Edits to a minibinder against a Devosia DUF6950 protein

The target was a DUF6950 domain-containing protein from Devosia.

Target sequence: MPWPPAIPARVPGWERAFVAVMTEQLALPFGWSPDAHCLGTPALLCVGMTGVDPMHGFKRHSTEAAAWKQLFKLGFSDVEGALQAVFPEISPLLARRGDCGILDQEVEGRPSIATFVIMGSQAVGRSPRGPVYVPVGALRRCFAIGAP

Starting minibinder: SREELIEELEDLALRILDSDRDDERSRVILDEIFGLIAMLKKDGSPKASRKVKKAIERLAEEVRRFS

Modelled complex:
Amino acid sequence: MPWPPAIPARVPGWERAFVAVMTEQLALPFGWSPDAHCLGTPALLCVGMTGVDPMHGFKRHSTEAAAWKQLFKLGFSDVEGALQAVFPEISPLLARRGDCGILDQEVEGRPSIATFVIMGSQAVGRSPRGPVYVPVGALRRCFAIGAP
Amino acid sequence: SREELIEELEDLALRILDSDRDDERSRVILDEIFGLIAMLKKDGSPKASRKVKKAIERLAEEVRRFS
């Protein structure tokens, strides 16, 4: 199957799926998890809100490095490139609940890209000290989850 | 039932999200709601359900005040 897959429109009831995914994701310890593979929470939101797993066809791994090796072979070196490949980029002014975005950060002294989930006018990301909220306008790039 | 309590909590969460508030109190209440849903999914005991039922009564009042 070619990657990335076509992502359909959100299904009816997507808002409850959004809450269910965010409930699970915000309860997890900070860090990578195998369920989200390399796309993180946006992949799980895509499954819940559209029924399509954008990581379908990828082997699931117990470590982040092994998971990323698969995407490196396709030419993707970070979550920003992977999100751009899978989801259409949109203006922060058009982003809505269930969409996602990114910010640059440092984790243990190393540059990193933080993924945020759009709740409304605010977006939430995970951090070692719990959820972090920022205005959507503070995100560097936003991506739509689900076709118009 | 446990499913009904989760649905009530999800409804409360959506009401907070629909209000689009950015204040600390709404964030705290939303985080508490998410935590209660997660607890019910992992703990099916009557004790957990009673705890959540009491919390819903308080949270519904809090959410009304933000409307």

All structures and outcomes described here were computed, not measured in an assay.

For R2Q/L17M/I37L, the model expected binding to rise sharply. Binder M17 lay against target F18, R97 and M119 as the leucine had, though without its backbone hydrogen bond to R97. Binder L37 still rested on target T23, and position 2 made no steady contact in either form. Elsewhere, binder L14 reached target R97, and binder R21 gained backbone hydrogen bonds to target S121 and Q122, while binder D20 lost a bond to S121. Flexible methionine may have let the first helix settle better, but no edit could be credited alone. This mutant became the current lead.

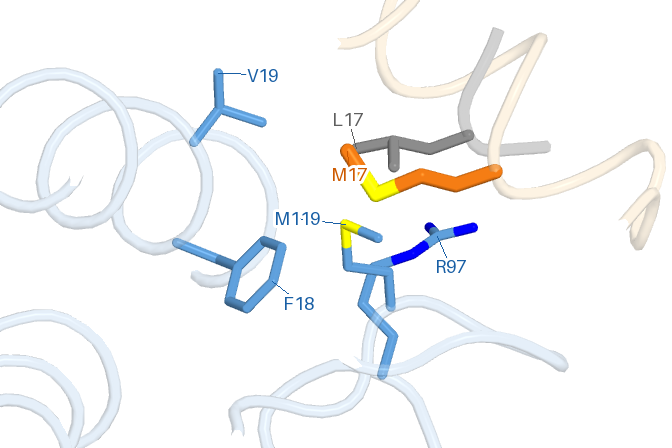
L17M beside target F18, V19, R97 and M119, with the old side chain gray, the new one orange and target residues blue. Dashes in these pictures mark polar contacts in a single prediction; the discussion ignores those that don't recur across predictions.

Binding was evaluated for E7D/E10M/F34M, which was predicted to hurt it badly. In the binder's first helix, D7 gained a salt bridge to target R16 while M10 gave one up. In the second helix, F34 had pressed against target M22, T23 and L26, which methionine only grazed. Losing the broad aromatic ring from this largely nonpolar patch was a plausible cause, and the lead was kept.

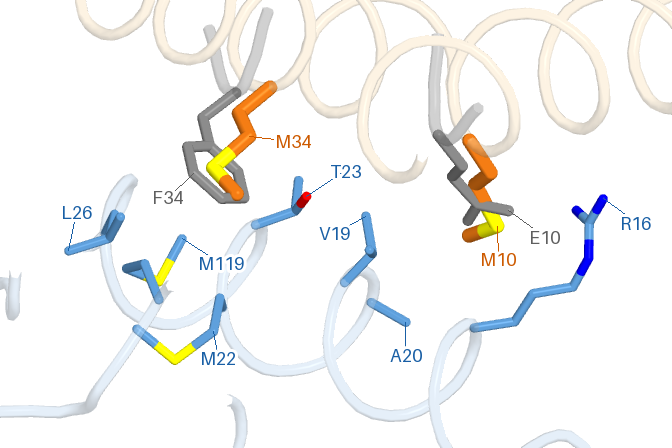
F34M and E10M with target R16, V19, M22, T23 and L26.

The D20K/A38P/K41E mutant was predicted to bind far less tightly than the current lead. Binder D20, in the loop between the helices, had hydrogen-bonded to target S121, whereas lysine found no steady partner. The binder shifted, bringing P38 against target P131 and E41 against target A27, and both E10 and D11 lost their salt bridges to target R16. Proline, which lacks a backbone amide hydrogen, may also have strained the second helix. The edits were dropped.

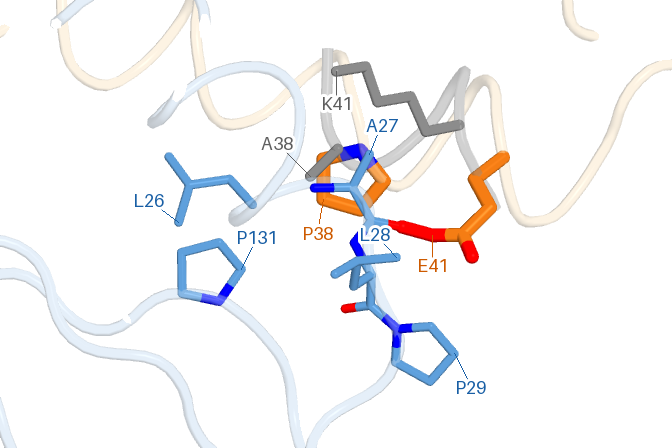
K41E and A38P near target L26, A27 and P131, with the old binder laid onto the new pose.

D18P/D20Y/D31F/L37K gave a much worse predicted binder, and it too was discarded. The model could not place it reliably, so its contacts were unknown. The edits removed binder D18's salt bridge to target R97 and the aspartate facing target S121. They also put a bulky ring near target Y133 and a charge where leucine had covered target T23. Any of these, or the proline in the first helix, could have contributed.

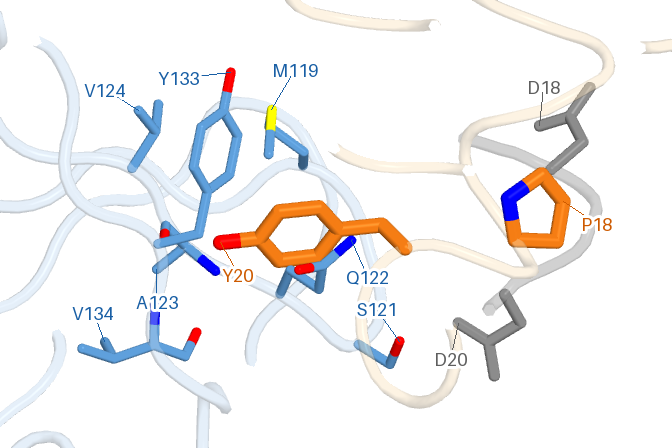
D20Y and D18P laid onto the earlier design's pose, near target M119, S121, Q122 and Y133.

For D22S, the model expected binding to rise. Serine in the binder's loop touched target Q122 just as aspartate had, but the surrounding contacts changed. Binder D20 regained a hydrogen bond to target S121 and binder D31 formed one to target Y133, while binder R21 lost its backbone bonds to the target. Removing a charge from this acidic loop may have let it sit more comfortably. D22S was carried forward.

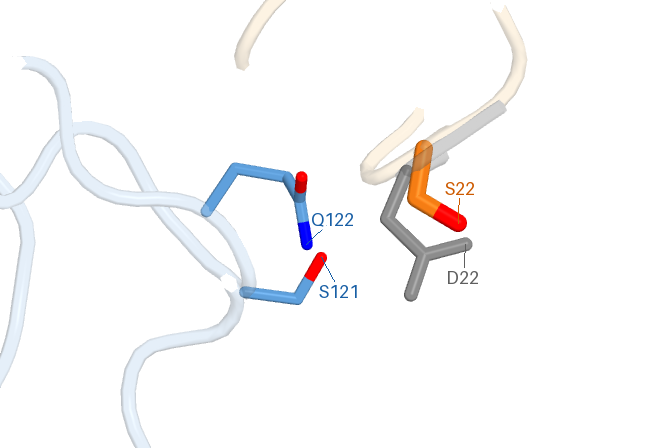
D22S beside target S121 and Q122.

When E10D/L30A/K41F was evaluated, the prediction was a severe loss of binding. No dependable pose emerged. In the lead, binder E10 had paired with target R16, L30 had packed against target M119, and K41 had only brushed the target. Alanine at 30 might have left a hollow beside M119, though the three edits could not be separated. None was retained.

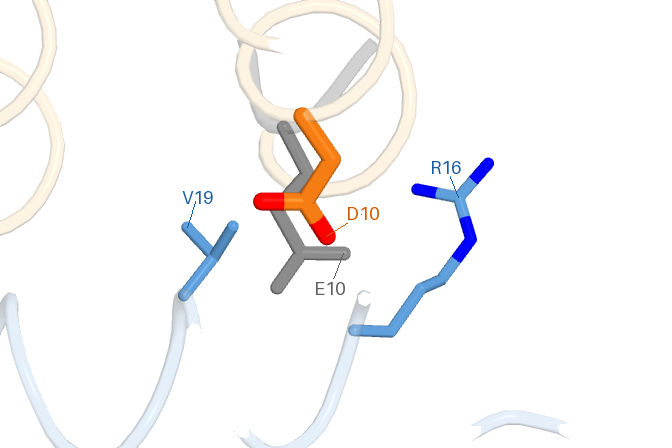
E10D laid onto the earlier design's pose, beside target R16 and V19.

E10D/L14F/R27K was expected to bind about as tightly as the current lead, which stayed in place. Binder D10 preserved the salt bridge to target R16 and the contact with V19, suggesting that L30A or K41F had been the greater problem in the previous mutant. Binder F14 still covered target E15 and V19 but touched R16 instead of R97. Binder K27 stayed against target Y133 and lost the arginine's hydrogen bond to Q122, at no evident net cost.

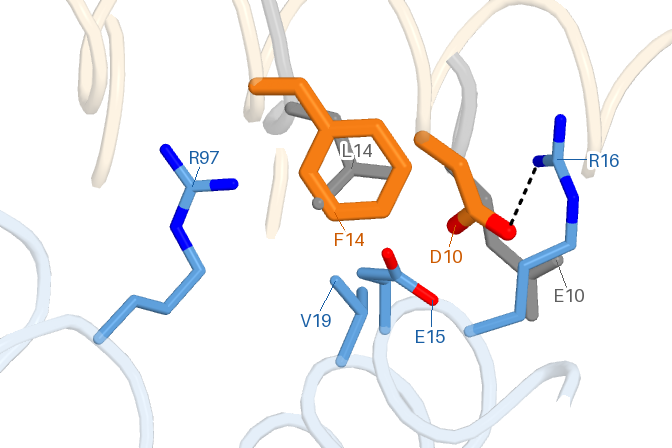
L14F and E10D with target E15, R16, V19 and R97.

E10Q/D20E/L37A/A38S was a worse binder in the prediction and was set aside. Binder Q10 replaced the salt bridge with hydrogen bonds to target R16 and T23, and S38 met target A27. However, binder E20 held none of the aspartate's bonds to target S121, and A37 hardly reached T23. Glutamate has the same charge as aspartate, so its extra length probably spoiled the local fit. A new salt bridge from binder K41 to target E24 did not make up the difference.

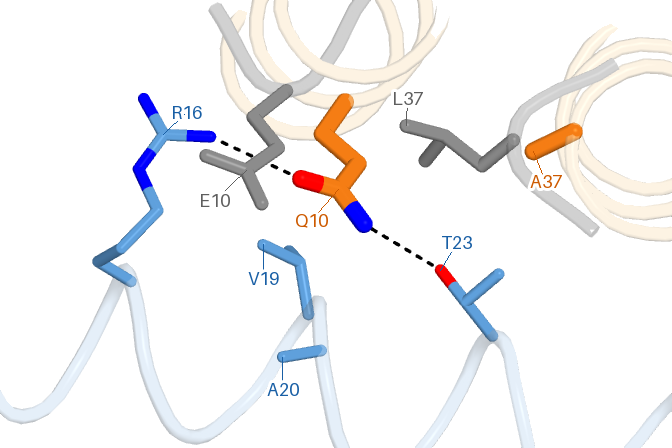
E10Q and L37A with target R16, V19, A20 and T23.

For D31N, the model expected binding to hold. Asparagine in the binder's second helix kept the hydrogen bond and packing with target Y133 and added contact with target P131. A neutral amide evidently served this tyrosine about as well as a carboxylate. The lead was unchanged.

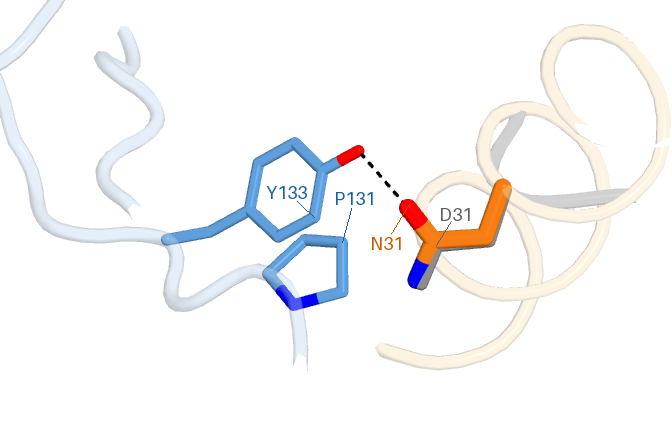
D31N beside target P131 and Y133.

Binding was evaluated for E7K/S22H/L30M/F34W, which was predicted neither to help nor to hurt. Binder K7 lay against target R16 without the earlier backbone hydrogen bond, H22 stayed on target Q122, and M30 stayed on target M119. Binder W34 covered target M22, T23 and L26 and added a hydrogen bond to Y133, while binder D20 lost part of its hold on target S121. The nonpolar positions seemed to accept substitutes that preserved their coverage, but the edits were not adopted.

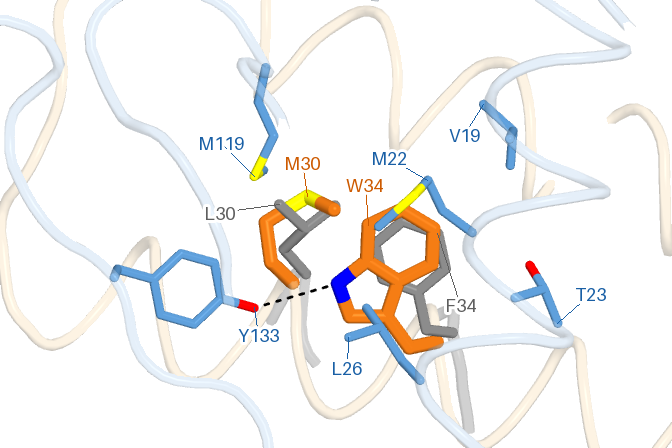
F34W and L30M with target M22, T23, L26, M119 and Y133.

Taken alone, S22V was predicted to bind less tightly than the current lead, so serine stayed. Valine touched target S121 as well as Q122, but binder D20 lost its hydrogen bond to the S121 backbone. That bond had also disappeared in the previous mutant without a net penalty, so the contacts did not fully explain the result. A side chain branched so close to the backbone may have suited this loop poorly.

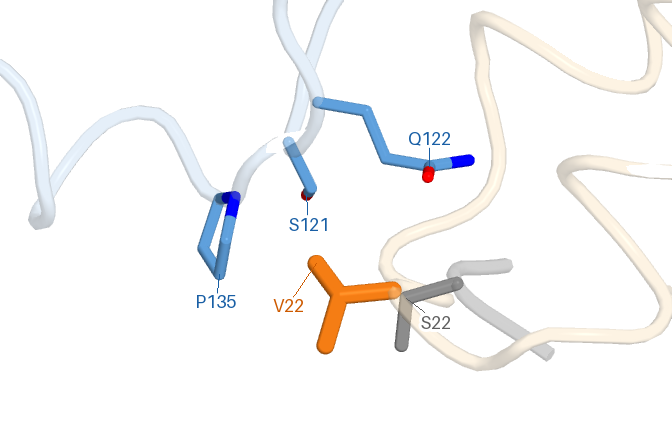
S22V beside target S121, Q122 and P135.

E10T made a better predicted binder. Threonine gave up the salt bridge to target R16 and packed against R16 and V19, while binder E7 lost a backbone hydrogen bond to R16. Binder E7 and D11 could both pair with that arginine, so a third acid may have been unnecessary. Methionine and glutamine at 10 had appeared in weaker mutants, but only alongside other edits. E10T joined the current lead.

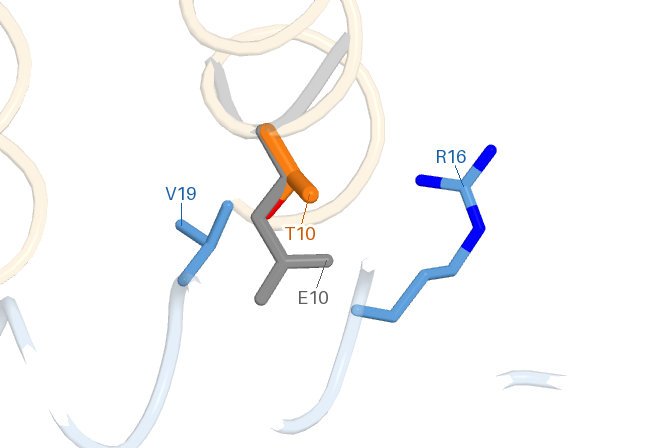
E10T beside target R16 and V19.

For D11W/M17W/D18Q/R27F, the model expected binding to fall steeply, and the lead was retained. The mutant had no reliable placement on the target. It lacked the acids at 11 and 18 that had paired with target R16 and R97, and it put phenylalanine at the position facing target Y133. Tryptophan may also have been too large for the space that binder M17 had filled among target F18, R97 and M119.

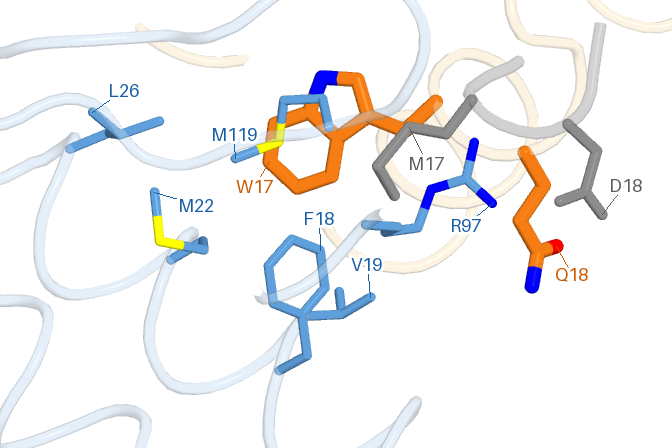
M17W and D18Q laid onto the earlier design's pose, near target F18, R97 and M119.

E7T/D11F/L30F was evaluated next and was predicted to hurt binding greatly. Both binder salt bridges to target R16 disappeared, and the binder took a different pose. Its F11 now lay on target T23, L26 and A27, T7 skimmed target P131, and F30 skimmed target R97 instead of packing on M119. The acids had probably helped to hold the first helix in register, although the larger residue at 30 may also have mattered. The edits were dropped.

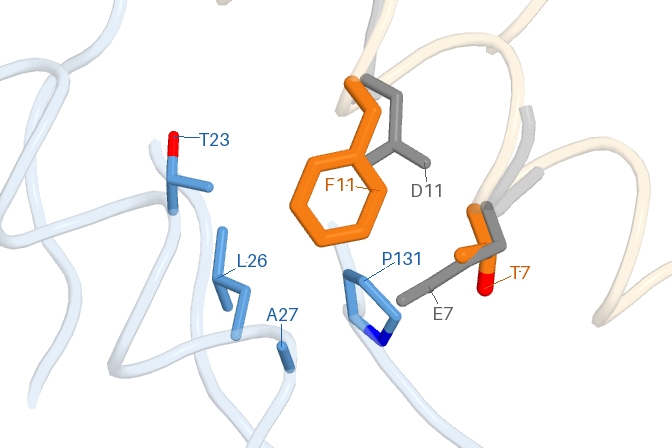
D11F and E7T near target T23, L26, A27 and P131, with the old binder laid onto the new pose.

L14K/D20L/R27F/A38H was expected to bind much less tightly than the current lead and was not kept. The model again settled on no trustworthy pose. Binder L14 had sat against target E15, V19 and R97, where lysine would bring a positive charge close to a valine and an arginine. Leucine at 20 could not make side-chain hydrogen bonds to target S121. The effects of the new rings at 27 and 38 remained unresolved.

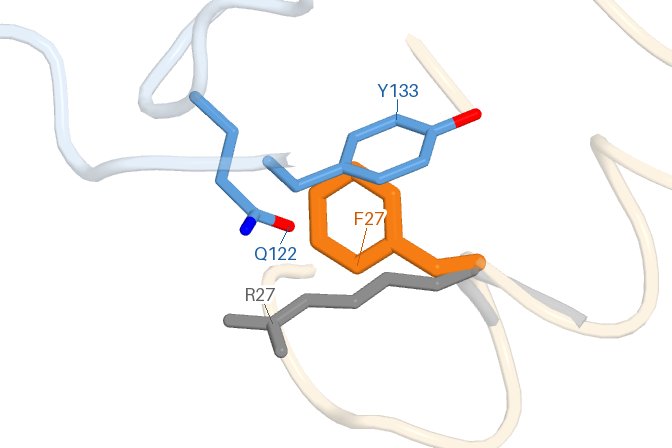
R27F laid onto the earlier design's pose, beside target Q122 and Y133.

E7D/S22P/R27Q/D31N was a better predicted binder and became the lead. Binder D7 kept the salt bridge to target R16, P22 stayed on target Q122, and Q27 stayed on target Y133. Binder N31 bonded to Y133 and touched P131, as it had when it brought no gain alone. Binder L14 added a backbone hydrogen bond to target R97 and L30 reached Y133, while D20 lost its contacts with target S121. Proline may have steadied the loop, but the gain belonged to the combination.

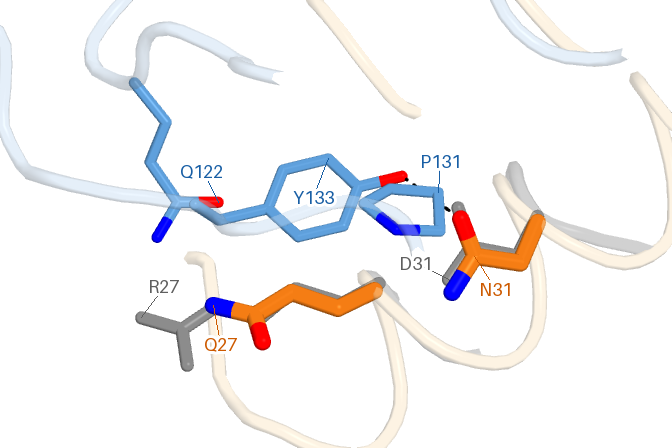
D31N and R27Q with target Q122, P131 and Y133.

This mutant was the best design overall, with a confidently modelled interface and far stronger predicted binding than the start. It carried R2Q/E7D/E10T/L17M/D22P/R27Q/D31N/I37L.

Final minibinder: SQEELIDELTDLALRIMDSDRPDERSQVILNEIFGLLAMLKKDGSPKASRKVKKAIERLAEEVRRFS

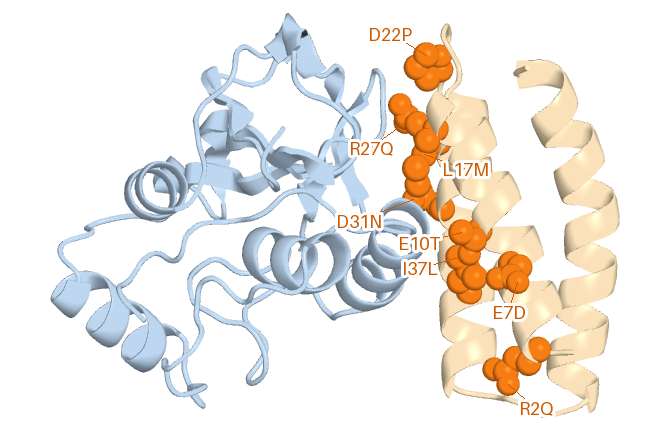
The final complex, with the target pale blue, the binder pale orange and side chains that differ from the start as orange spheres.

Against this target, the predictions favored a nonpolar center flanked by acids. The center was leucine or phenylalanine at binder position 14 over target V19, methionine at 17 against F18, R97 and M119, and leucine or methionine at 30 against M119. It continued with an aromatic ring at 34 over target M22, T23 and L26, and leucine at 37 on T23. Aspartates at 11 and 18 paired with target R16 and R97, supported by an acid at 7, while threonine outdid glutamate at 10. At the edge, target Y133 suited polar residues at 27 and 31, and the loop facing Q122 did best with serine or, in combination, proline at 22.

The predictions disfavored valine at 22 directly, while the other warnings came from combined edits. These argued against shrinking 30, 34 or 37, putting lysine at 14 or 37, removing the acids at 11 and 18, and placing proline within a helix. Every mutant that replaced binder D20 also fared worse, so aspartate remained the safer choice there even though its contacts with the target were absent from the final model.